The target is a DUF3717 domain-containing protein from Pseudomonas.

Target sequence: MTATVTVSIISRADLQDALVRCCDQHPASGNGHCLHPDAALMADLFGLMLHFRKDSTATADINPAIIAAFERWNKAE

Starting antibody Fv, with heavy (H:) and light (L:) chains each numbered sequentially: VH: QVQLVQSGAEVKKPGASVKVSCKASGYTFTSHFMHWVRQAPGQGLEWMGYIYIKFSITKYNEKFRGKATMTSDTSASTAYMELSSLRSDDTAVYYCARRDFTDPGMDYWGQGTTVTVSS VL: DIVMTQSPSTLSASVGDRVTITCKASQDISYYLAWYQQKPGKAPKLLISDASTLQSGVPSRFSGSGSGTEFTLTISSLQPDDFATYFCQQDYQLPLTFGQGTKLEIK

The two are predicted to dock like this:
């Protein structure tokens, strides 16, 4: 069993970095622009945050699958 | 100068498809949203959806899900909207409009593309 | 969907008049409201964002106010160039929605 770090706030900048990491390893393919499942989840949140000018969001109101995708790719080095 | 130039008017029969283009210039195409808005003759404005160009992130008004497909070609600085299974009530002027993520509102609009669907 | 209702539907006025157009939202949208001007055969032009922020290049005779569910667009002294249709638009949540429009006509 792998322990995961559960964040209470997701910043737009960190979400963008995680999305870029996922897309770098799993480039979108096909004419339908098929993203990796984790990238699709993160992209959905990122687009809304960007459109509505949210610099950060509390994770309490977010689909847990999106949080899990973000945590898989949020490797602050 | 920011400019959005759309493709020319189209006349289509019911059941056909149309692809409207919106060529952007004068700004960083990938760092903005492109919205699509339609206006039926003598009617108000109706938001169809947006694409955030850098990641091809799309959101559709549910009314147009399955009808409209929004794409882009970053090498050509061009956004596209394809409408499928056209019906007479799809007759409208279709606008592209950009939105900067730092400045709210759709600040620059294309000239509009008239799509006429007649049997 | 958030319904935006404008009033009046048509407004007749003379050059030099002060006019006010009202937009009501079906729910609280905070200050996330934009105003557009549209002339016949032309694309809409953004005038005001965030209820009261005047866009660059828009004359200072235009102003916006309001928050929550009620918003107004005011033109302090009408000019010939201002006869057009005006739309409000909520930018609070998807789908984005517009008011039905207010046609401002010369008296």

All structures here are computed models, and the binding outcomes drawn from them are predictions, not measurements.

The first variant changes H:phenylalanine 101 to valine, L:tyrosine 32 to aspartate and L:tyrosine 92 to asparagine. H:Phe101 rests against target Leu50, while the tyrosines only graze target Arg53 and Phe52, respectively. The variant is predicted to bind more tightly than the starting design and becomes the parent for further substitutions. The new residues make the same contacts, which leaves the gain unexplained, although a negative charge near target Arg53 may help.

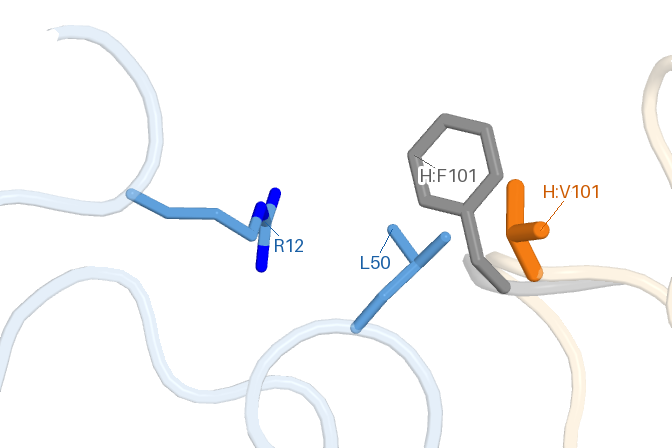
H:phenylalanine 101 to valine beside target Arg12 and Leu50, with the old side chain gray, the new one orange and target residues blue. In every panel, a dashed line is a polar contact in that particular model; the discussion ignores those that don't recur across predictions.

The next variant changes L:aspartate 50 to isoleucine and L:leucine 94 to aspartate. L:Asp50 forms a salt bridge with target Arg53, and L:Leu94 lies against target Leu48 and Phe52. Computed binding falls sharply, and the parent is kept. No reliable complex emerges, plausibly because isoleucine cannot pair with arginine and aspartate brings a charge to a hydrophobic patch.

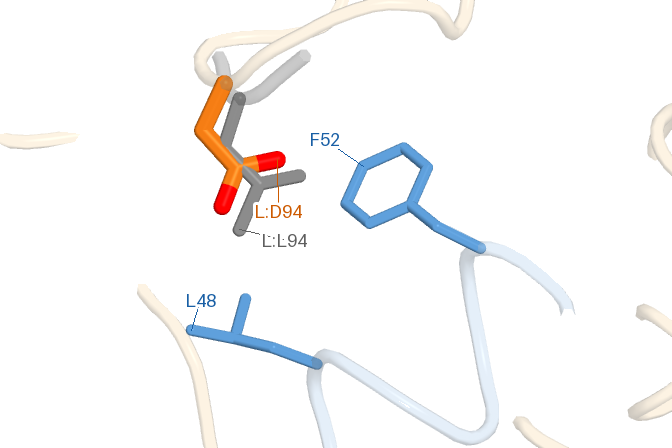
L:leucine 94 to aspartate, overlaid on the parent's pose, with target Leu48 and Phe52.

In the heavy chain, H:tyrosine 50 to threonine is combined with H:valine 101 to tyrosine and H:threonine 102 to glutamine. H:Tyr50 contacts target His51, H:Val101 contacts target Leu50, and H:Thr102 brushes target Arg53. This variant is predicted to bind far more weakly. Its placement is too uncertain to assign contacts, but losing the aromatic ring beside target His51 is one possible cause.

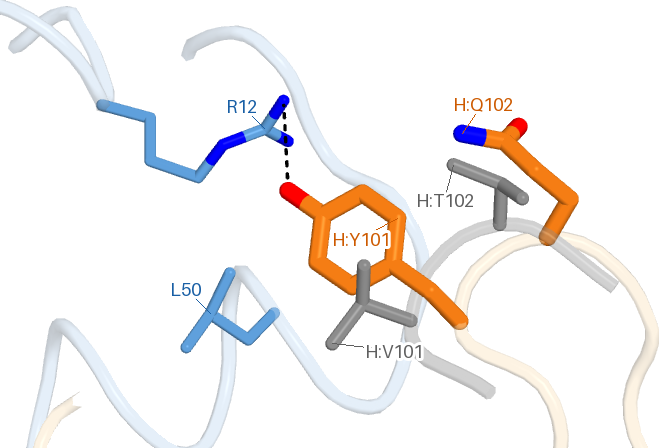
H:valine 101 to tyrosine and H:threonine 102 to glutamine, with target Arg12 and Leu50.

Another variant changes H:serine 56 to aspartate, H:isoleucine 57 to valine and L:aspartate 91 to leucine. In the parent, H:Ser56 has no consistent contact, H:Ile57 covers target Ala43, Phe46 and Gly47, and L:Asp91 skims target His51 and Phe52. Computed binding goes down. H:Asp56 reaches target His33, but H:Val57 retains only Ala43 and L:Leu91 only a glancing contact with Phe52. Elsewhere, H:Arg99 loses a hydrogen bond to target His51, H:Phe55 leaves target Val20 and L:Leu94 leaves target Leu48, suggesting a generally looser fit.

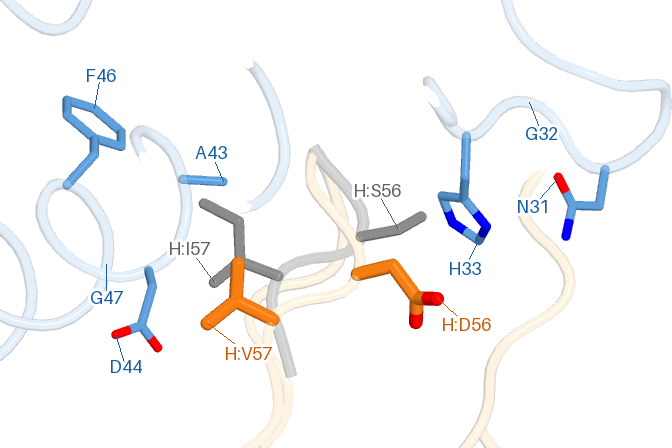
H:isoleucine 57 to valine and H:serine 56 to aspartate, with target His33, Ala43, Phe46 and Gly47.

H:tyrosine 50 to histidine is then paired with H:valine 101 to glycine, replacing side chains that lie against target His51 and Leu50, respectively. Much weaker binding is predicted, and the parent stands. The variant has no dependable position on the target. Both substitutions reduce hydrophobic surface, and glycine may also make CDR-H3 more flexible.

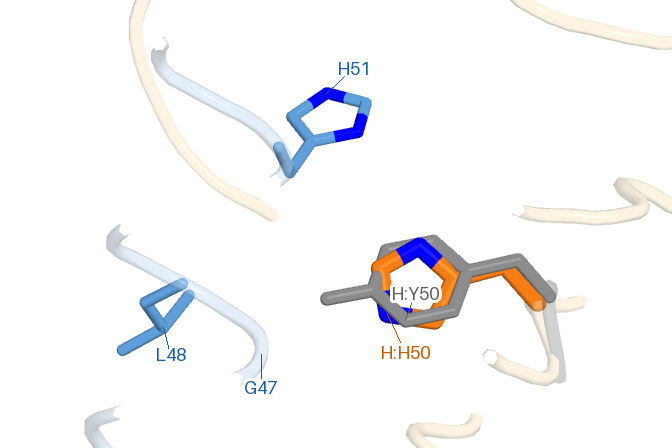
H:tyrosine 50 to histidine, with target Gly47, Leu48 and His51.

Within CDR-H3, a variant changes H:arginine 99 to phenylalanine and H:proline 104 to serine. H:Arg99 lies against target His51 and hydrogen-bonds to it, including to its backbone, but sits near the like charge of target Arg53, which H:Pro104 touches. Computed binding goes up, and this variant becomes the parent. H:Phe99 keeps the packing against His51, and H:Ser104 hydrogen-bonds to Arg53. H:Phe33 gains target Gly47 and H:Val101 gains target Arg53, while H:Phe55, H:Ile57 and L:Leu96 lose target Val20, Phe46 and His51, respectively. Relieving repulsion and giving Arg53 a polar partner probably outweigh the lost bonds, though the two effects cannot be separated.

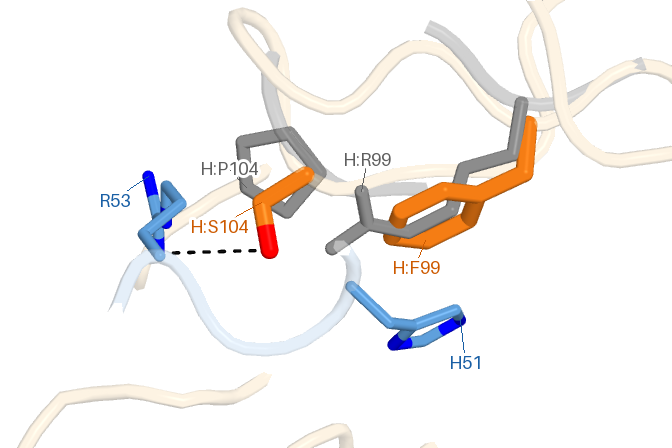
H:arginine 99 to phenylalanine and H:proline 104 to serine, with target His51 and Arg53.

The new parent receives H:histidine 35 to tryptophan and L:leucine 94 to asparagine. H:His35 both touches and hydrogen-bonds to target His51, and L:Leu94 contacts target Phe52. The variant is predicted to bind much more weakly. Modeling yields no trustworthy arrangement; tryptophan may crowd target His51, and polar asparagine is probably a poor partner for a phenyl ring.

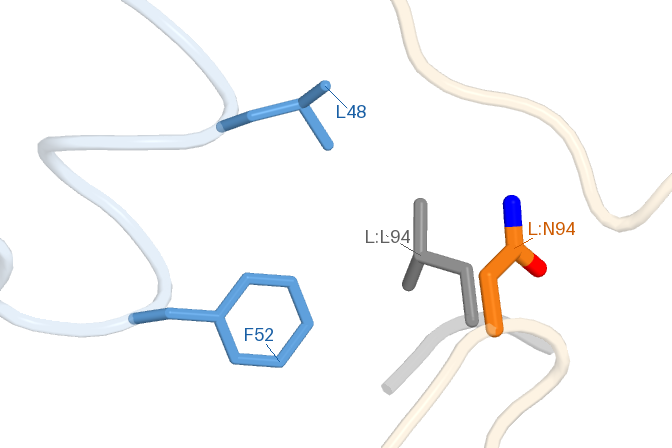
L:leucine 94 to asparagine, overlaid on the parent's pose, with target Leu48 and Phe52.

A broader variant changes H:histidine 35 to aspartate, H:tyrosine 50 to serine, H:valine 101 to alanine and L:glutamine 93 to methionine. H:His35 and H:Tyr50 engage target His51, H:Val101 meets target Leu50 and Arg53, and L:Gln93 grazes target Phe52. Computed binding drops steeply. The new contacts cannot be established, but the smaller heavy-chain residues likely remove much of the surface that encloses target His51.

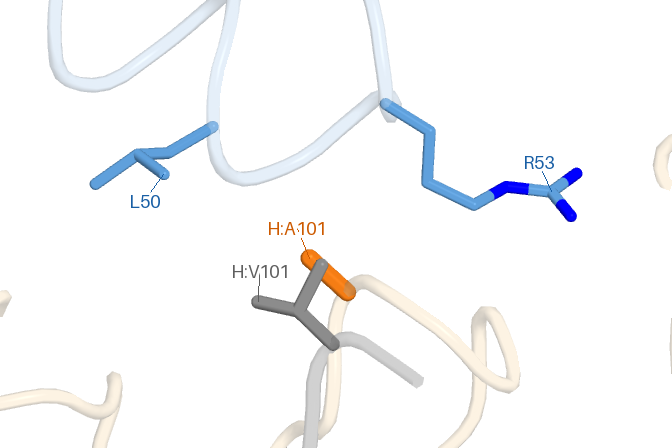
H:valine 101 to alanine, with target Leu50 and Arg53.

The next substitutions are H:phenylalanine 99 to leucine, L:asparagine 92 to arginine and L:leucine 94 to phenylalanine. H:Phe99 sits against target His51, and L:Leu94 against target Phe52, which L:Asn92 only brushes. Binding is predicted to be far weaker. H:Leu99 and L:Arg92 keep their predecessors' contacts, and L:Phe94 spans target Leu48, His51 and Phe52. The heavy chain gains contacts with target Gln16 and Phe46 but loses others with Leu19, Gly47 and Leu48. These exchanges do not readily explain so large a decline.

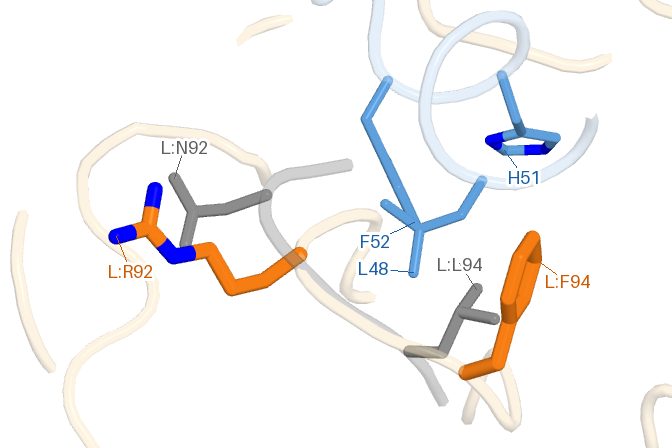
L:leucine 94 to phenylalanine and L:asparagine 92 to arginine, with target Leu48, His51 and Phe52.

Another variant combines H:phenylalanine 33 to tyrosine, H:histidine 35 to tyrosine, H:tyrosine 50 to serine and H:lysine 59 to isoleucine. The first three residues surround target His51, with H:Phe33 also covering Gly47 and Leu50. H:Lys59 forms a salt bridge with target Asp44 and touches Leu48. Computed binding goes down markedly. No convincing complex forms, perhaps because the site for His51 is reshaped just as a charge pair is removed.

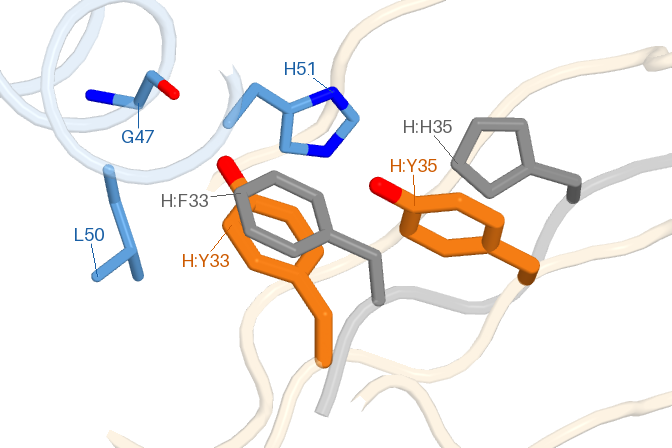
H:phenylalanine 33 to tyrosine and H:histidine 35 to tyrosine, with target Gly47, Leu50 and His51.

H:tyrosine 52 to tryptophan comes together with H:phenylalanine 99 to asparagine and L:glutamine 93 to arginine. The original residues contact target Leu50, His51 and, faintly, Phe52, in that order. The combination is predicted to bind far more weakly. Its orientation is unresolved, so added bulk beside target Leu50, reduced packing around His51 and the new positive charge all remain possible causes.

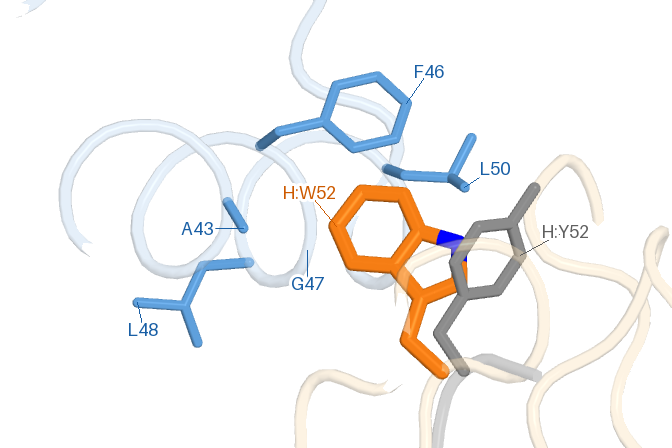
H:tyrosine 52 to tryptophan, overlaid on the parent's pose, with target Phe46, Gly47 and Leu50.

A further variant changes H:phenylalanine 33 to leucine, H:tyrosine 50 to histidine, H:phenylalanine 55 to valine and H:threonine 102 to tyrosine. H:Phe33 and H:Tyr50 flank target His51, H:Phe55 rests on target Leu19 and Phe46, and H:Thr102 skims target Arg53. A large fall in computed binding follows. The antibody cannot be placed reliably, possibly because shrinking several aromatic residues leaves gaps along the target's helical surface.

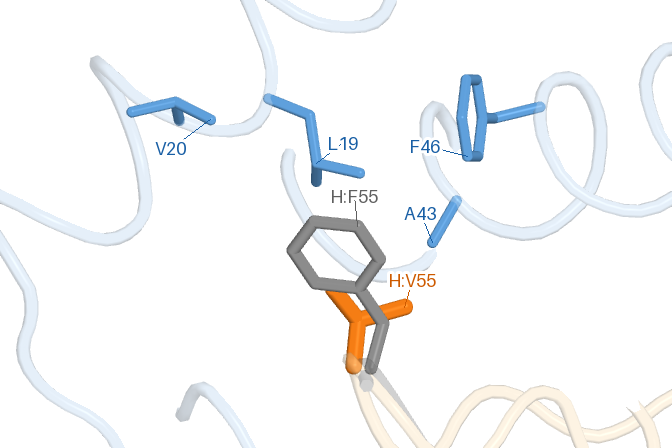
H:phenylalanine 55 to valine, with target Leu19, Val20, Ala43 and Phe46.

The next variant changes H:threonine 30 to alanine, H:serine 56 to glycine, H:aspartate 103 to tyrosine and L:asparagine 92 to tyrosine. H:Thr30 and H:Asp103 have no persistent contacts, while H:Ser56 grazes target Gly32 and His33, and L:Asn92 grazes target Phe52. Computed binding is essentially unchanged, and the parent is retained. Of the new residues, only L:Tyr92 reaches the target, still lightly. H:Tyr52 gains target Phe46 and H:Phe55 gains target Ala43, while H:Val101 loses target Arg53. The substituted positions probably tolerate change because they are peripheral.

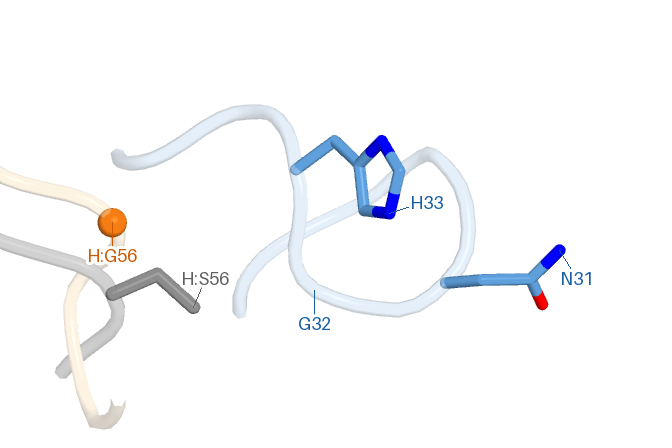
H:serine 56 to glycine, with target Asn31, Gly32 and His33.

H:lysine 59 to tryptophan and L:aspartate 50 to tyrosine replace the salt-bridge partners of target Asp44 and Arg53, respectively. This variant is predicted to bind much more weakly. H:Trp59 merely brushes target Leu48, and L:Tyr50 finds no stable partner. Other residues gain packing against target Val20, Phe46 and His51, but this apparently cannot compensate for the missing charge pairs.

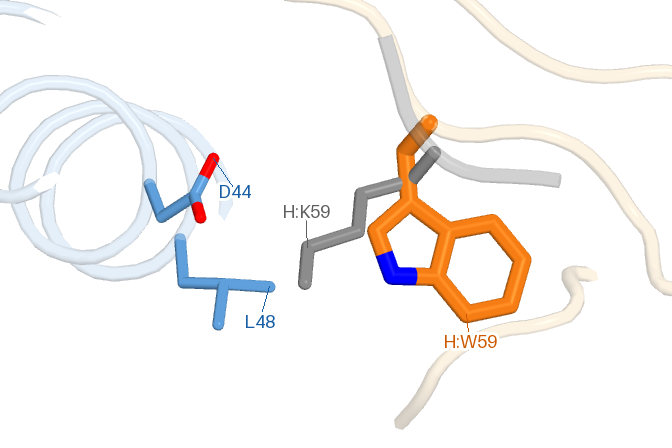
H:lysine 59 to tryptophan, with target Asp44 and Leu48.

Another variant changes H:phenylalanine 99 to leucine, L:aspartate 50 to asparagine and L:leucine 96 to glycine. In the parent these residues engage target His51, Arg53 and Phe52, respectively. Computed binding declines sharply. No well-defined complex is obtained. Asparagine resembles aspartate in shape but lacks its charge, and the other substitutions remove hydrophobic bulk, so both electrostatics and packing may suffer.

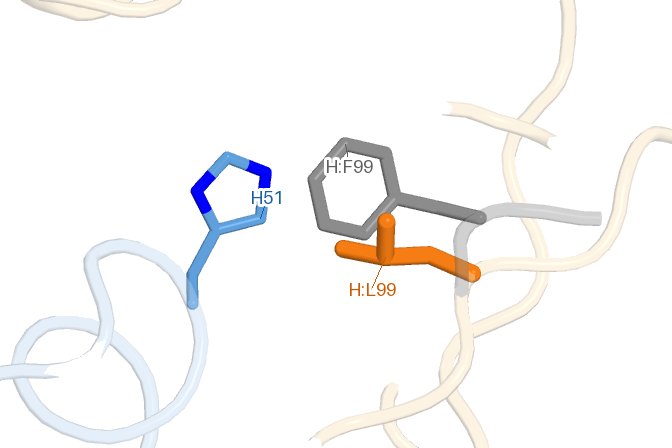
H:phenylalanine 99 to leucine, with target His51.

The following variant changes H:tyrosine 52 to phenylalanine, H:isoleucine 57 to threonine, L:serine 30 to aspartate and L:glutamine 93 to glutamate. H:Tyr52 contacts target Leu50, H:Ile57 contacts target Ala43, L:Ser30 has no regular partner and L:Gln93 grazes target Phe52. The variant is predicted to bind more tightly and becomes the parent. H:Phe52 covers target Phe46 as well as Leu50, H:Thr57 keeps target Ala43, and the nearby H:Phe55 adds target Leu35 and Ala43. Contacts at the two light-chain positions are unchanged. CDR-H2 may be seated more snugly, and the acidic residues may help at longer range, but no single substitution can be credited.

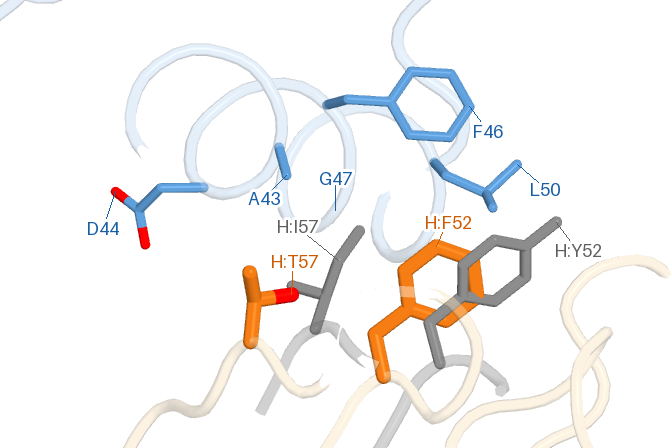
H:tyrosine 52 to phenylalanine and H:isoleucine 57 to threonine, with target Ala43, Phe46 and Leu50.

This parent receives H:phenylalanine 33 to asparagine and L:leucine 94 to arginine. H:Phe33 covers target Gly47, Leu50 and His51, and L:Leu94 lies against target Leu48 and Phe52. Computed binding goes down steeply, so neither substitution is kept. The modeled placement is unreliable, probably because polar and charged side chains now face largely hydrophobic surfaces.

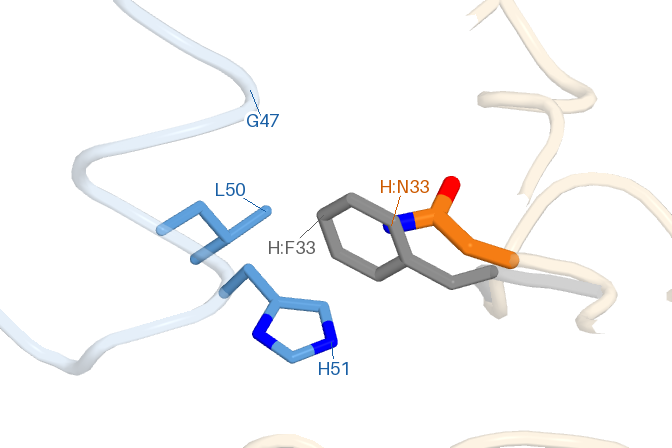
H:phenylalanine 33 to asparagine, overlaid on the parent's pose, with target Gly47, Leu50 and His51.

The best design is therefore the last parent, which differs from the start by H:Phe52, H:Thr57, H:Phe99, H:Val101, H:Ser104, L:Asp30, L:Asp32, L:Asn92 and L:Glu93. It is predicted to bind far more tightly than the starting antibody, with moderate confidence in the modeled interface. In this model, L:Asp32 joins L:Asp50 in forming salt bridges with target Arg53. The framework also contributes hydrogen bonds, from the H:Ser72 backbone to target His33 and from H:Asp73 and H:Thr74 to target Asn31.

Final sequence: VH: QVQLVQSGAEVKKPGASVKVSCKASGYTFTSHFMHWVRQAPGQGLEWMGYIFIKFSTTKYNEKFRGKATMTSDTSASTAYMELSSLRSDDTAVYYCARFDVTDSGMDYWGQGTTVTVSS VL: DIVMTQSPSTLSASVGDRVTITCKASQDIDYDLAWYQQKPGKAPKLLISDASTLQSGVPSRFSGSGSGTEFTLTISSLQPDDFATYFCQQDNELPLTFGQGTKLEIK

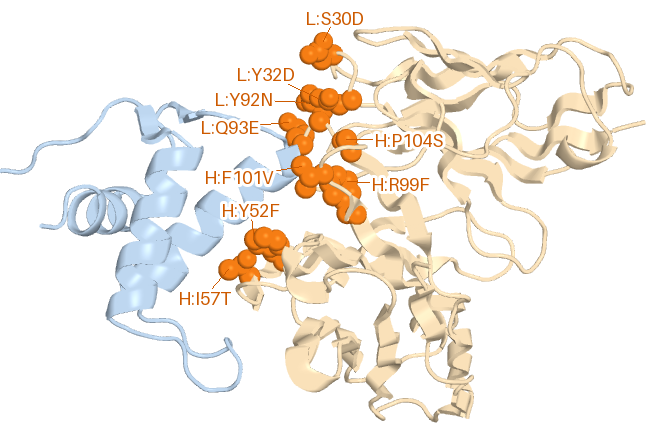
The whole final complex, with the target pale blue, the binder pale orange and side chains that differ from the start as orange spheres.

Because every variant carries several substitutions, the preferences at individual positions are inferred. The predictions favor a cradle of rings around target His51, formed by H:Phe33, H:Tyr50, H:Phe99 and the hydrogen-bonding H:His35. They also favor close-fitting hydrophobic cover for the neighboring surface: H:Phe52 and H:Phe55 around target Phe46, H:Val101 on target Leu50, and L:Leu94 and L:Leu96 on the patch formed by target Leu48 and Phe52. The target's charges are best met by their opposites, with H:Lys59 facing Asp44, and L:Asp32 and L:Asp50, supported by polar H:Ser104, facing Arg53. Peripheral residues such as H:Thr30 and H:Asp103 appear freer to vary.

The predictions disfavor combinations that shrink or crowd the rings around target His51, remove the charge of H:Lys59 or L:Asp50, or replace L:Leu94 with a polar, charged or bulkier residue. They also suggest keeping positive charge away from target Arg53.